Designing a nanobody against an adenine-specific DNA methylase domain protein

The target is a DNA methylase adenine-specific domain-containing protein from Enterobacterales. The site spans several helices, a short strand and neighboring loops.

Target sequence: MNDIQKLSKLITEIKNPSSPSNATNLIKGIELFTGFCLYLVCDGLAKKDFLFKITSEIFDGNIIKNMSKNEVVKYTKAAEAAFLYMDIIKQEEAFTDVLSELFEDLYLTGKNGDGLGQFLTPMDISSLTASLQATSGQSGTFYEECCGAGSMTLARLRERCRREGHYLEQAVQMNDIDPLMVKMAIVQIMAPVAFKDVDIKSVKIFNGNALLNNLKKSFSYTSYHNKKQKV

Starting binder, a 121-residue nanobody: QVQLVESGGGLVQAGGSLRLSCAASGFTGPVWRMEWYRQAPGKEREGVAEIWNFGHGTRYADSVKGRFTISRDNAKNTVYLQMNSLKPEDTAVYYCNVLGLSSDGYFRNYWGQGTQVTVSA

Folding the sequences together gives this model.
């Protein structure tokens, strides 16, 4: 079993006994896994003394204050999945889109009707893997609306690392109306920065829709290691 | 504002026990992990124990396994370190460390001021 399959299995094993639906269980599992991933990324950035901000609306791990024994088991499994994700990030090329592979595996498992197969609707899958057509800006900011897990931005960052080296003069701006997608974008963009020898100039990730003028800045980061850029 | 208030340090004879406490306040998000560190004179600060807010996520430095027990009260955001069978080499300033989000929007390491533990032979 490869590491993506192991990760997928761990996530499907996160159980919520108070939820009557398998789809609800899987989504809660994904939310908990993503929350632990976000914590680990923030932890890694802070341990490097990297300057970043995150809102409480997005960094809401809303951990139950008085956990039952069943909840402890569930949270332990989600943490195992998050550690495995970080191990995959450490082993893979910088800015590899691990979450897109994971969600495709989870979707195929759900489509086969194994009792967990109702985990994500076609709309949920589209949201998780969606990306805007990236503009091929020369030295400008990468913009990605409805970013999902940030697949297009990740691909562009990965290509620039191959050509230009580990410390990029690149600004990134992304947004999504779904807070879960915002968390996943933060994780996918920033996990390499936290745990590998790479960096980018700045990142801003918003929750909301620019057309509705309701963007809230959920996350912002400014590099120390590149030619020192203030944002 | 974020505050970490440590207590329970002092002078104790070898073989004795102490219980340290650290009360955390001022965080706007969850406090997932709380840690104890120590620093002896002339040495680097070292991790002693950590605990996650889901109860069973504990880890210990090899030098204190079986002698020290970390615990927390999530309702009070307070972490404890029960130190038994103390040795002179446990003499250090003990620091509470919490990584978290405060109302200013920054996610940072917060450190207490430290509490002195001295173990006499």
């Amino acid at each position: 079993m490869n590491d993506i399959q192991k990760l997928s299995k761990l996530i499907t094993e996160i159980k919520n006994p108070s939820s009557p639906s398998n789809a609800t269980n899987l989504i809660k599992g994904i939310e908990l896994f993503t929350g632990f991933c976000l914590y680990l990324v923030c932890d890694g950035l802070a341990k490097k003394d990297f300057l970043f901000k995150i809102t409480s609306e997005i960094f809401d791990g809303n951990i139950i204050k008085n956990m039952s024994k069943n909840e402890v088991v569930k949270y332990t499994k989600a943490a195992e999945a998050a550690f495995l994700y970080m191990d995959i990030i450490k082993q893979e090329e910088a800015f590899t889109d691990v979450l897109s592979e994971l969600f495709e595996d989870l979707y195929l498992t759900g489509k086969n009707g194994d009792g967990l197969g109702q985990f994500l609707t076609p709309m949920d899958i589209s949201s998780l893997t969606a990306s805007l057509q990236a503009t091929s800006g020369q030295s400008g900011t990468f913009y990605e609306e409805c970013c999902g897990a940030g697949s297009m931005t990740l691909a562009r960052l990965r290509e620039r690392c191959r050509r230009e080296g580990h410390y990029l003069e690149q600004a990134v701006q992304m947004n999504d109306i779904d807070p879960l997608m915002v968390k996943m974008a933060i994780v996918q963009i920033m996990a390499p920065v936290a745990f590998k020898d790479v960096d980018i100039k700045s990142v801003k990730i918003f929750n909301g829709n620019a057309l509705l003028n309701n963007l809230k800045k959920s996350f912002s980061y400014t590099s120390y290691h590149n030619k020192k850029q203030k944002v | 504002q974020v505050q970490l208030v440590e207590s329970g340090g002092g002078l104790v004879q070898a073989g004795g026990s102490l219980r340290l406490s650290c009360a955390a306040s001022g965080f706007t998000g969850p406090v997932w992990r709380m840690e104890w560190y120590r620093q002896a004179p002339g040495k680097e600060r070292e991790g002693v124990a950590e605990i996650w807010n889901f109860g069973h996520g504990t880890r210990y430095a090899d030098s204190v396994k079986g002698r020290f027990t970390i615990s927390r009260d999530n309702a009070k955001n307070t972490v404890y370190l029960q130190m038994n069978s103390l040795k002179p080499e446990d003499t250090a300033v003990y620091y509470c460390n919490v990584l978290g989000l405060s109302s200013d929007g920054y996610f940072r390491n917060y450190w207490g001021q430290g509490t002195q533990v001295t173990v006499s032979a």

All structures and effects on binding are computed estimates, untested by experiment. Numbering is sequential along each chain and follows no antibody scheme. Each trial mutates the best binder so far, called the reference.

Trial 1. Problem: W52Y+Y106F changes CDR2 W52, which rests on target F36 and Y39, and CDR3 Y106, which lies along target L51, F52 and K53. Does this tend to improve or spoil binding? Solution: It is predicted to spoil it. No reliable pose emerges, and neither mutation can be blamed individually.

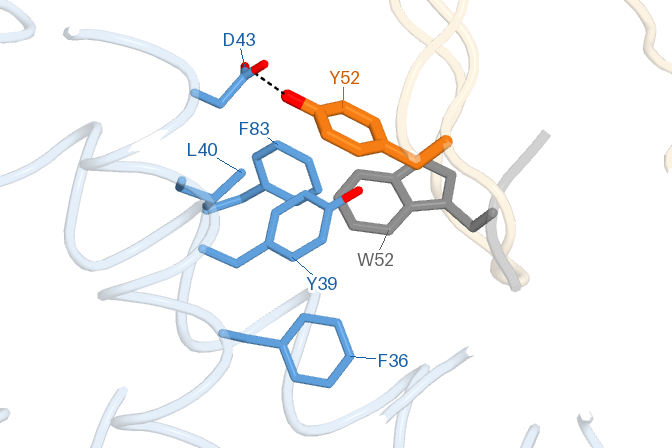
W52Y is shown with the old side chain gray, the new one orange, and target residues including F36, Y39 and F83 blue. In every panel, a dashed line is a polar contact in that particular model; the description keeps to bonds found in a majority of the models.

Trial 2. Problem: P30I+F54D replaces CDR1 P30, which touches target F59 and G61, and CDR2 F54, nestled among target F36, M67, Y75 and A79. Has binding improved over the reference? Solution: No, predicted binding declines sharply. The new contacts are uncertain, but placing a charge in a hydrophobic patch may contribute.

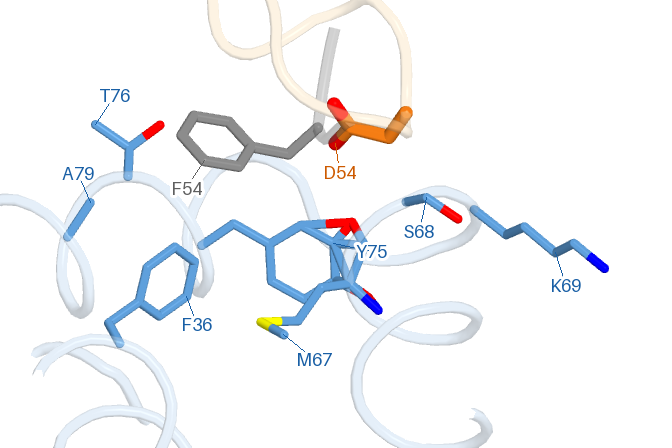
F54D is shown with target F36, M67, Y75 and A79.

Trial 3. Problem: P30F+G105H alters the same proline and CDR3 G105, whose backbone hydrogen-bonds to that of target I54. Is binding stronger or weaker? Solution: Weaker, by prediction. The binder cannot be placed with confidence; either larger side chain might crowd the interface or reshape its loop.

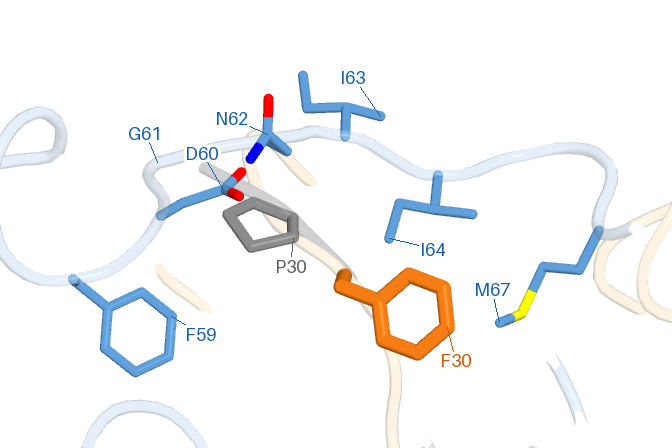
P30F is shown by the target loop containing F59, G61 and I63.

Trial 4. Problem: F54D alone removes the ring that meets target F36, M67, Y75 and A79. Could it weaken the interaction? Solution: Yes, it is expected to. No dependable pose results, and aspartate probably suits this oily patch poorly. The decline is smaller than in trial 2, suggesting that P30I adds harm there.

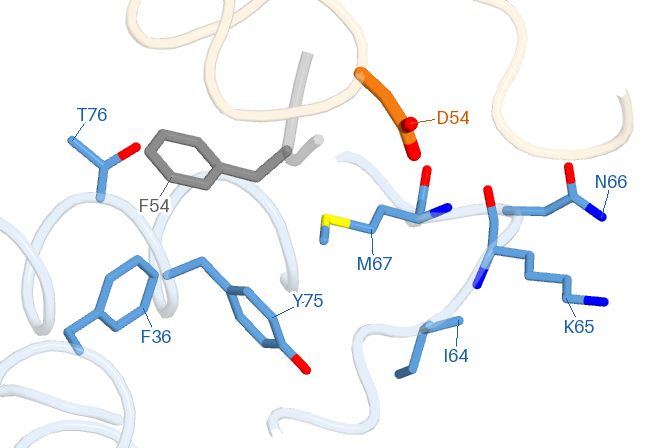
F54D is laid onto the reference pose near target F36, M67 and Y75.

Trial 5. Problem: F54T puts a small, uncharged side chain in place of the ring contacting that same patch. Does the variant bind more tightly than the reference? Solution: No, modeled binding is weaker. Its pose is unresolved. Since threonine and aspartate both lose, the missing ring probably matters apart from any charge.

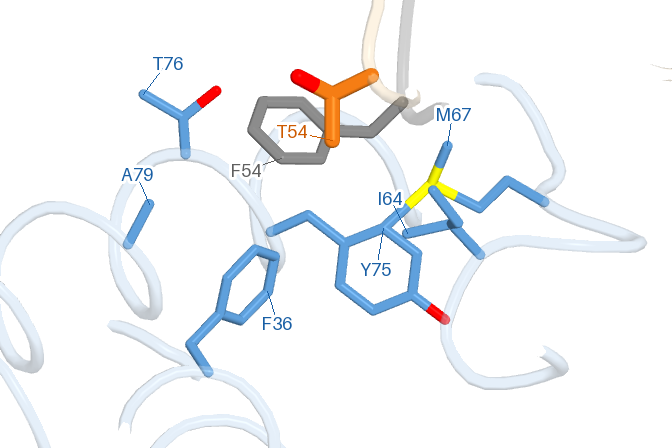
F54T is shown with target F36, M67, Y75 and A79.

Trial 6. Problem: L101M+N109W changes two CDR3 residues: L101 sits against target I54 and S56, while N109 grazes target A46 and K47. Does this strengthen binding? Solution: No, predicted binding gets weaker. Without a trustworthy pose, the effects of methionine's flexibility and tryptophan's bulk remain guesses.

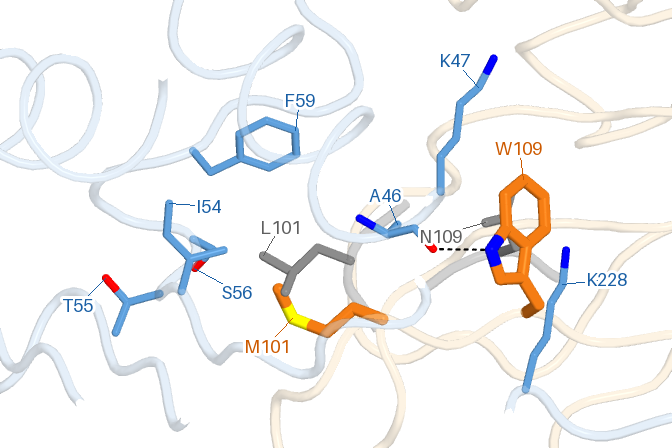
L101M+N109W is shown with target A46, K47, I54 and S56.

Trial 7. Problem: T28S removes a methyl group from a CDR1 residue that only brushes target S56. Does it tend to improve or spoil binding? Solution: It is computed to spoil it. The pose becomes uncertain, a result that so faint a contact does not explain.

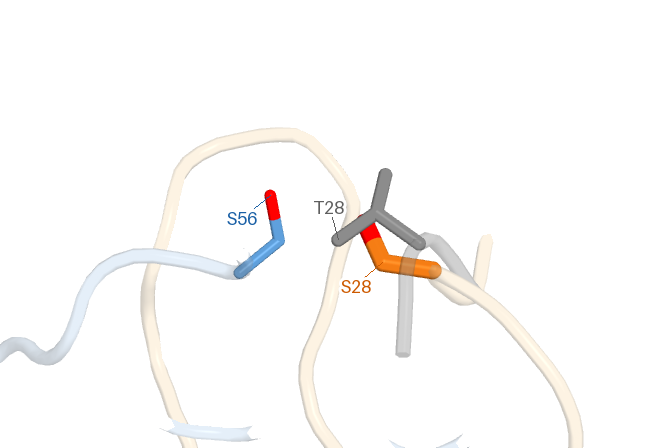
T28S is shown beside target S56.

Trial 8. Problem: E50F+L99F replaces CDR2 E50, which has no lasting target contact, and CDR3 L99, which leans on target Y39 and D43. Has binding improved over the reference? Solution: Yes, predicted binding improves, and both mutations enter the reference. Binder F50 reaches target F83, while binder F99 keeps the leucine's partners and adds target C42, A46, F52 and F59. Broader nonpolar contact probably outweighs a few losses elsewhere, though neither mutation is tested alone.

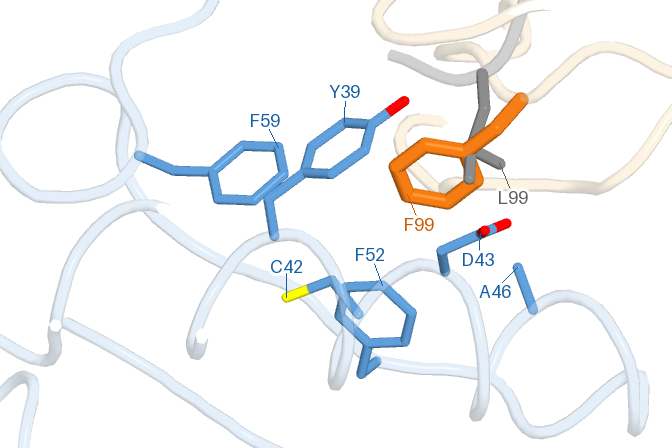
L99F is shown with target Y39, C42, D43, A46, F52 and F59.

Trial 9. Problem: W52F shrinks a ring that now contacts target F36, Y39, L40, A79 and F83. Is binding stronger or weaker? Solution: Stronger, in the model, so W52F is carried forward. Binder F52 keeps the same partners, binder F54 gains target T76, and binder F99 loses target F59. A compact, wholly nonpolar ring may fit better here. The tyrosine of trial 1 carries a hydroxyl, but its different background and accompanying mutation prevent a clean comparison.

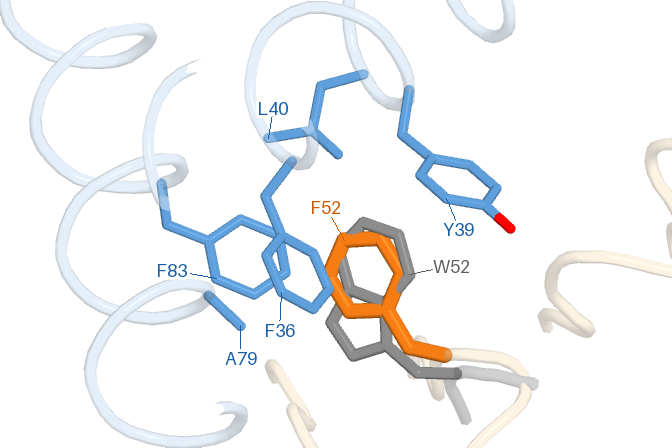
W52F is shown with target F36, Y39, L40, A79 and F83.

Trial 10. Problem: F50R puts a positive charge where the binder's ring meets target L40 and F83. Could it weaken the interaction? Solution: Yes, it is predicted to weaken it greatly. No convincing pose is found; these hydrophobic neighbors probably cannot compensate arginine for the water it would shed.

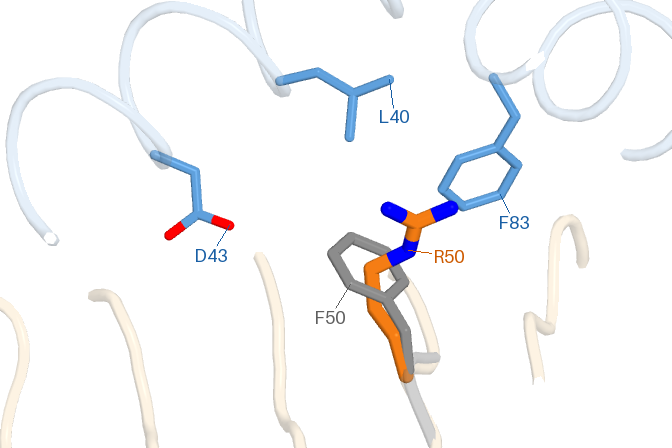
F50R is laid onto the reference pose near target L40, D43 and F83.

Trial 11. Problem: P30G+F50D replaces the proline now against target G61 and I63, and the ring against target L40 and F83. Does the variant bind more tightly than the reference? Solution: No, computed binding is weaker. Binder G30 only skims target G61, binder D50 scarcely reaches target F83, and a hydrogen bond from binder Y37 to target K47 disappears. Reduced packing, a looser loop or added negative charge near target D43 could each contribute.

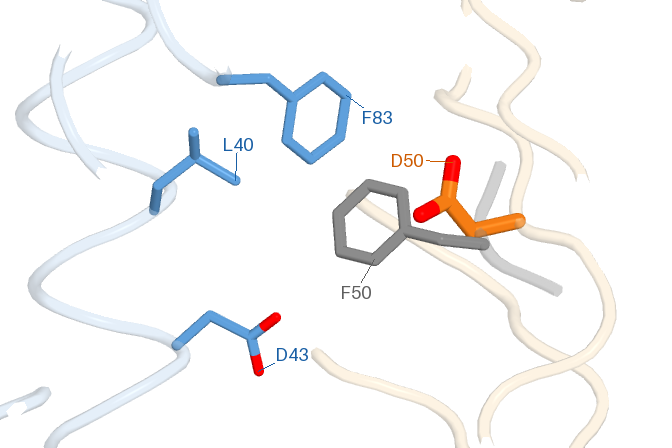
F50D is shown with target L40, D43 and F83.

Trial 12. Problem: P30N+F99R changes the proline touching target G61 and I63, and the ring now touching target C42, D43 and A46. Does this strengthen binding? Solution: Yes, predicted binding is much stronger, and this variant becomes the reference. Binder R99 lies against target D43, A46 and K47, forming a salt bridge with D43 despite the nearby positive K47. Binder N30 lightly touches the target loop between F59 and I64. The pose shifts: binder R33 gains a hydrogen bond to target Y39, and binder W32 trades target G61 for F36. The salt bridge plausibly helps, but the two mutations' shares are unknown.

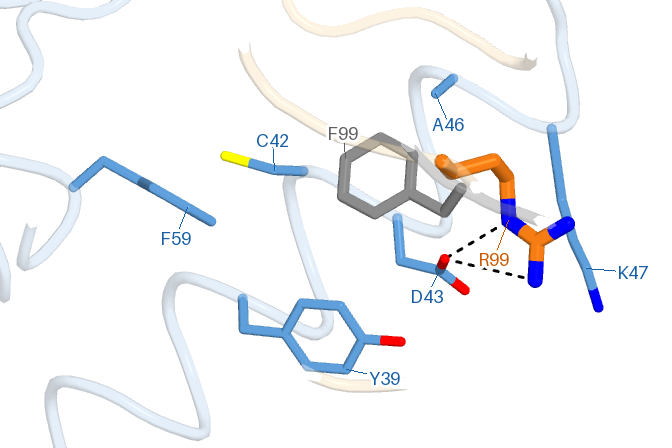
F99R is shown with target C42, D43, A46 and K47.

Trial 13. Problem: R99Y+G105M replaces the arginine paired with target D43 and the glycine bonded to the backbone of target I54. Does this tend to improve or spoil binding? Solution: It is expected to spoil it severely. The new contacts cannot be established. Losing the salt bridge, disturbing the backbone pairing, or both may be responsible.

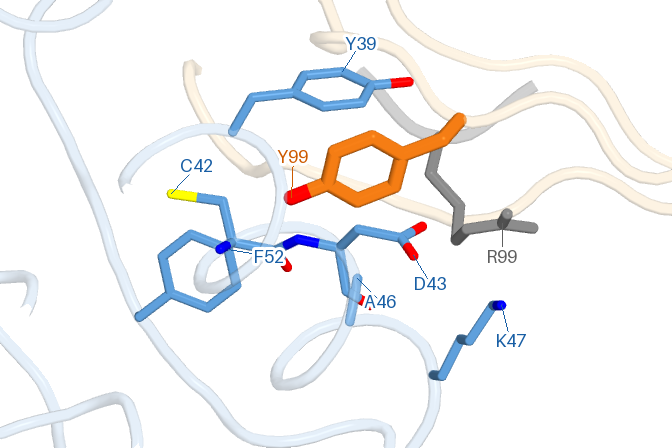
R99Y is shown with target Y39, D43, A46 and K47.

Trial 14. Problem: R99N alone shortens and neutralizes the side chain that contacts target D43, A46 and K47. Has binding improved over the reference? Solution: No, modeled binding declines. Binder N99 still touches target D43 and A46, but a hydrogen bond replaces the salt bridge. Binder E35 now pairs with target K47 while lying close to the like-charged target D43. Arginine's charge and reach therefore seem useful.

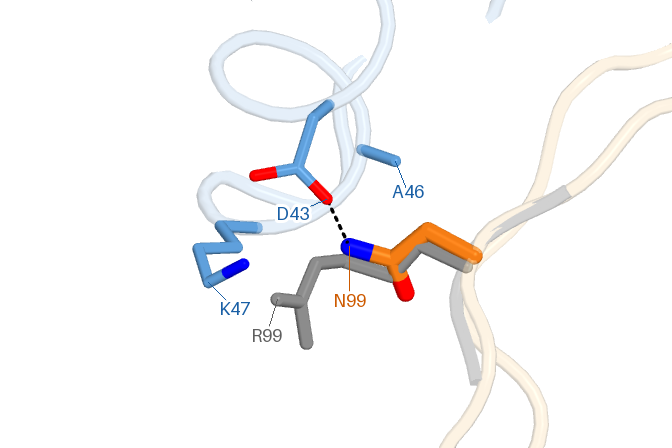
R99N is shown with target D43, A46 and K47.

The best design comes from trial 12. It carries P30N+E50F+W52F+L99R, has a confidently modeled interface, and is predicted to bind far better than the start.

Final sequence: QVQLVESGGGLVQAGGSLRLSCAASGFTGNVWRMEWYRQAPGKEREGVAFIFNFGHGTRYADSVKGRFTISRDNAKNTVYLQMNSLKPEDTAVYYCNVRGLSSDGYFRNYWGQGTQVTVSA

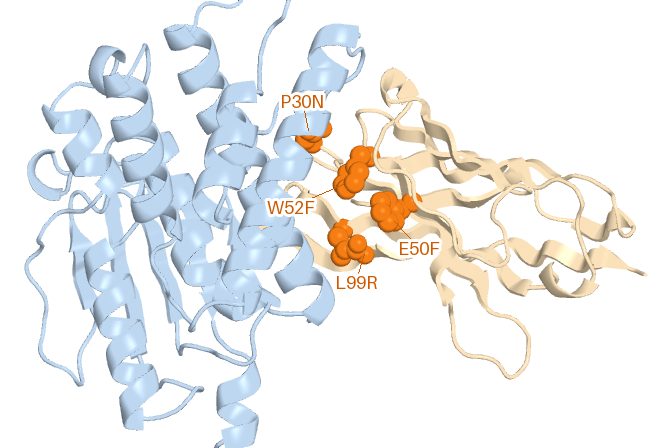
The final complex is shown with the target pale blue, the binder pale orange and the mutated side chains as orange spheres.

Against this target, the predictions favor aromatic side chains on the hydrophobic helical surface: phenylalanines at binder positions 50, 52 and 54, facing the patch around target F36, Y75 and F83, with binder W32 alongside. They also favor positive charge at target D43, supplied by binder R33 and R99.

Along the target strand, the favored design keeps binder G105 bonded to the backbone of target I54, with binder L101, Y106 and F107 providing nonpolar packing nearby. At the edge, binder H56 touches target V72, and framework N74 hydrogen-bonds to the backbone of target I64. Asparagine is accepted at binder position 30, although its own contribution is unclear.

The predictions disfavor charge at binder position 50, small polar residues at 54, asparagine in place of R99, and serine at 28. Bulky replacements for G105 also look risky, though they appear only alongside other mutations.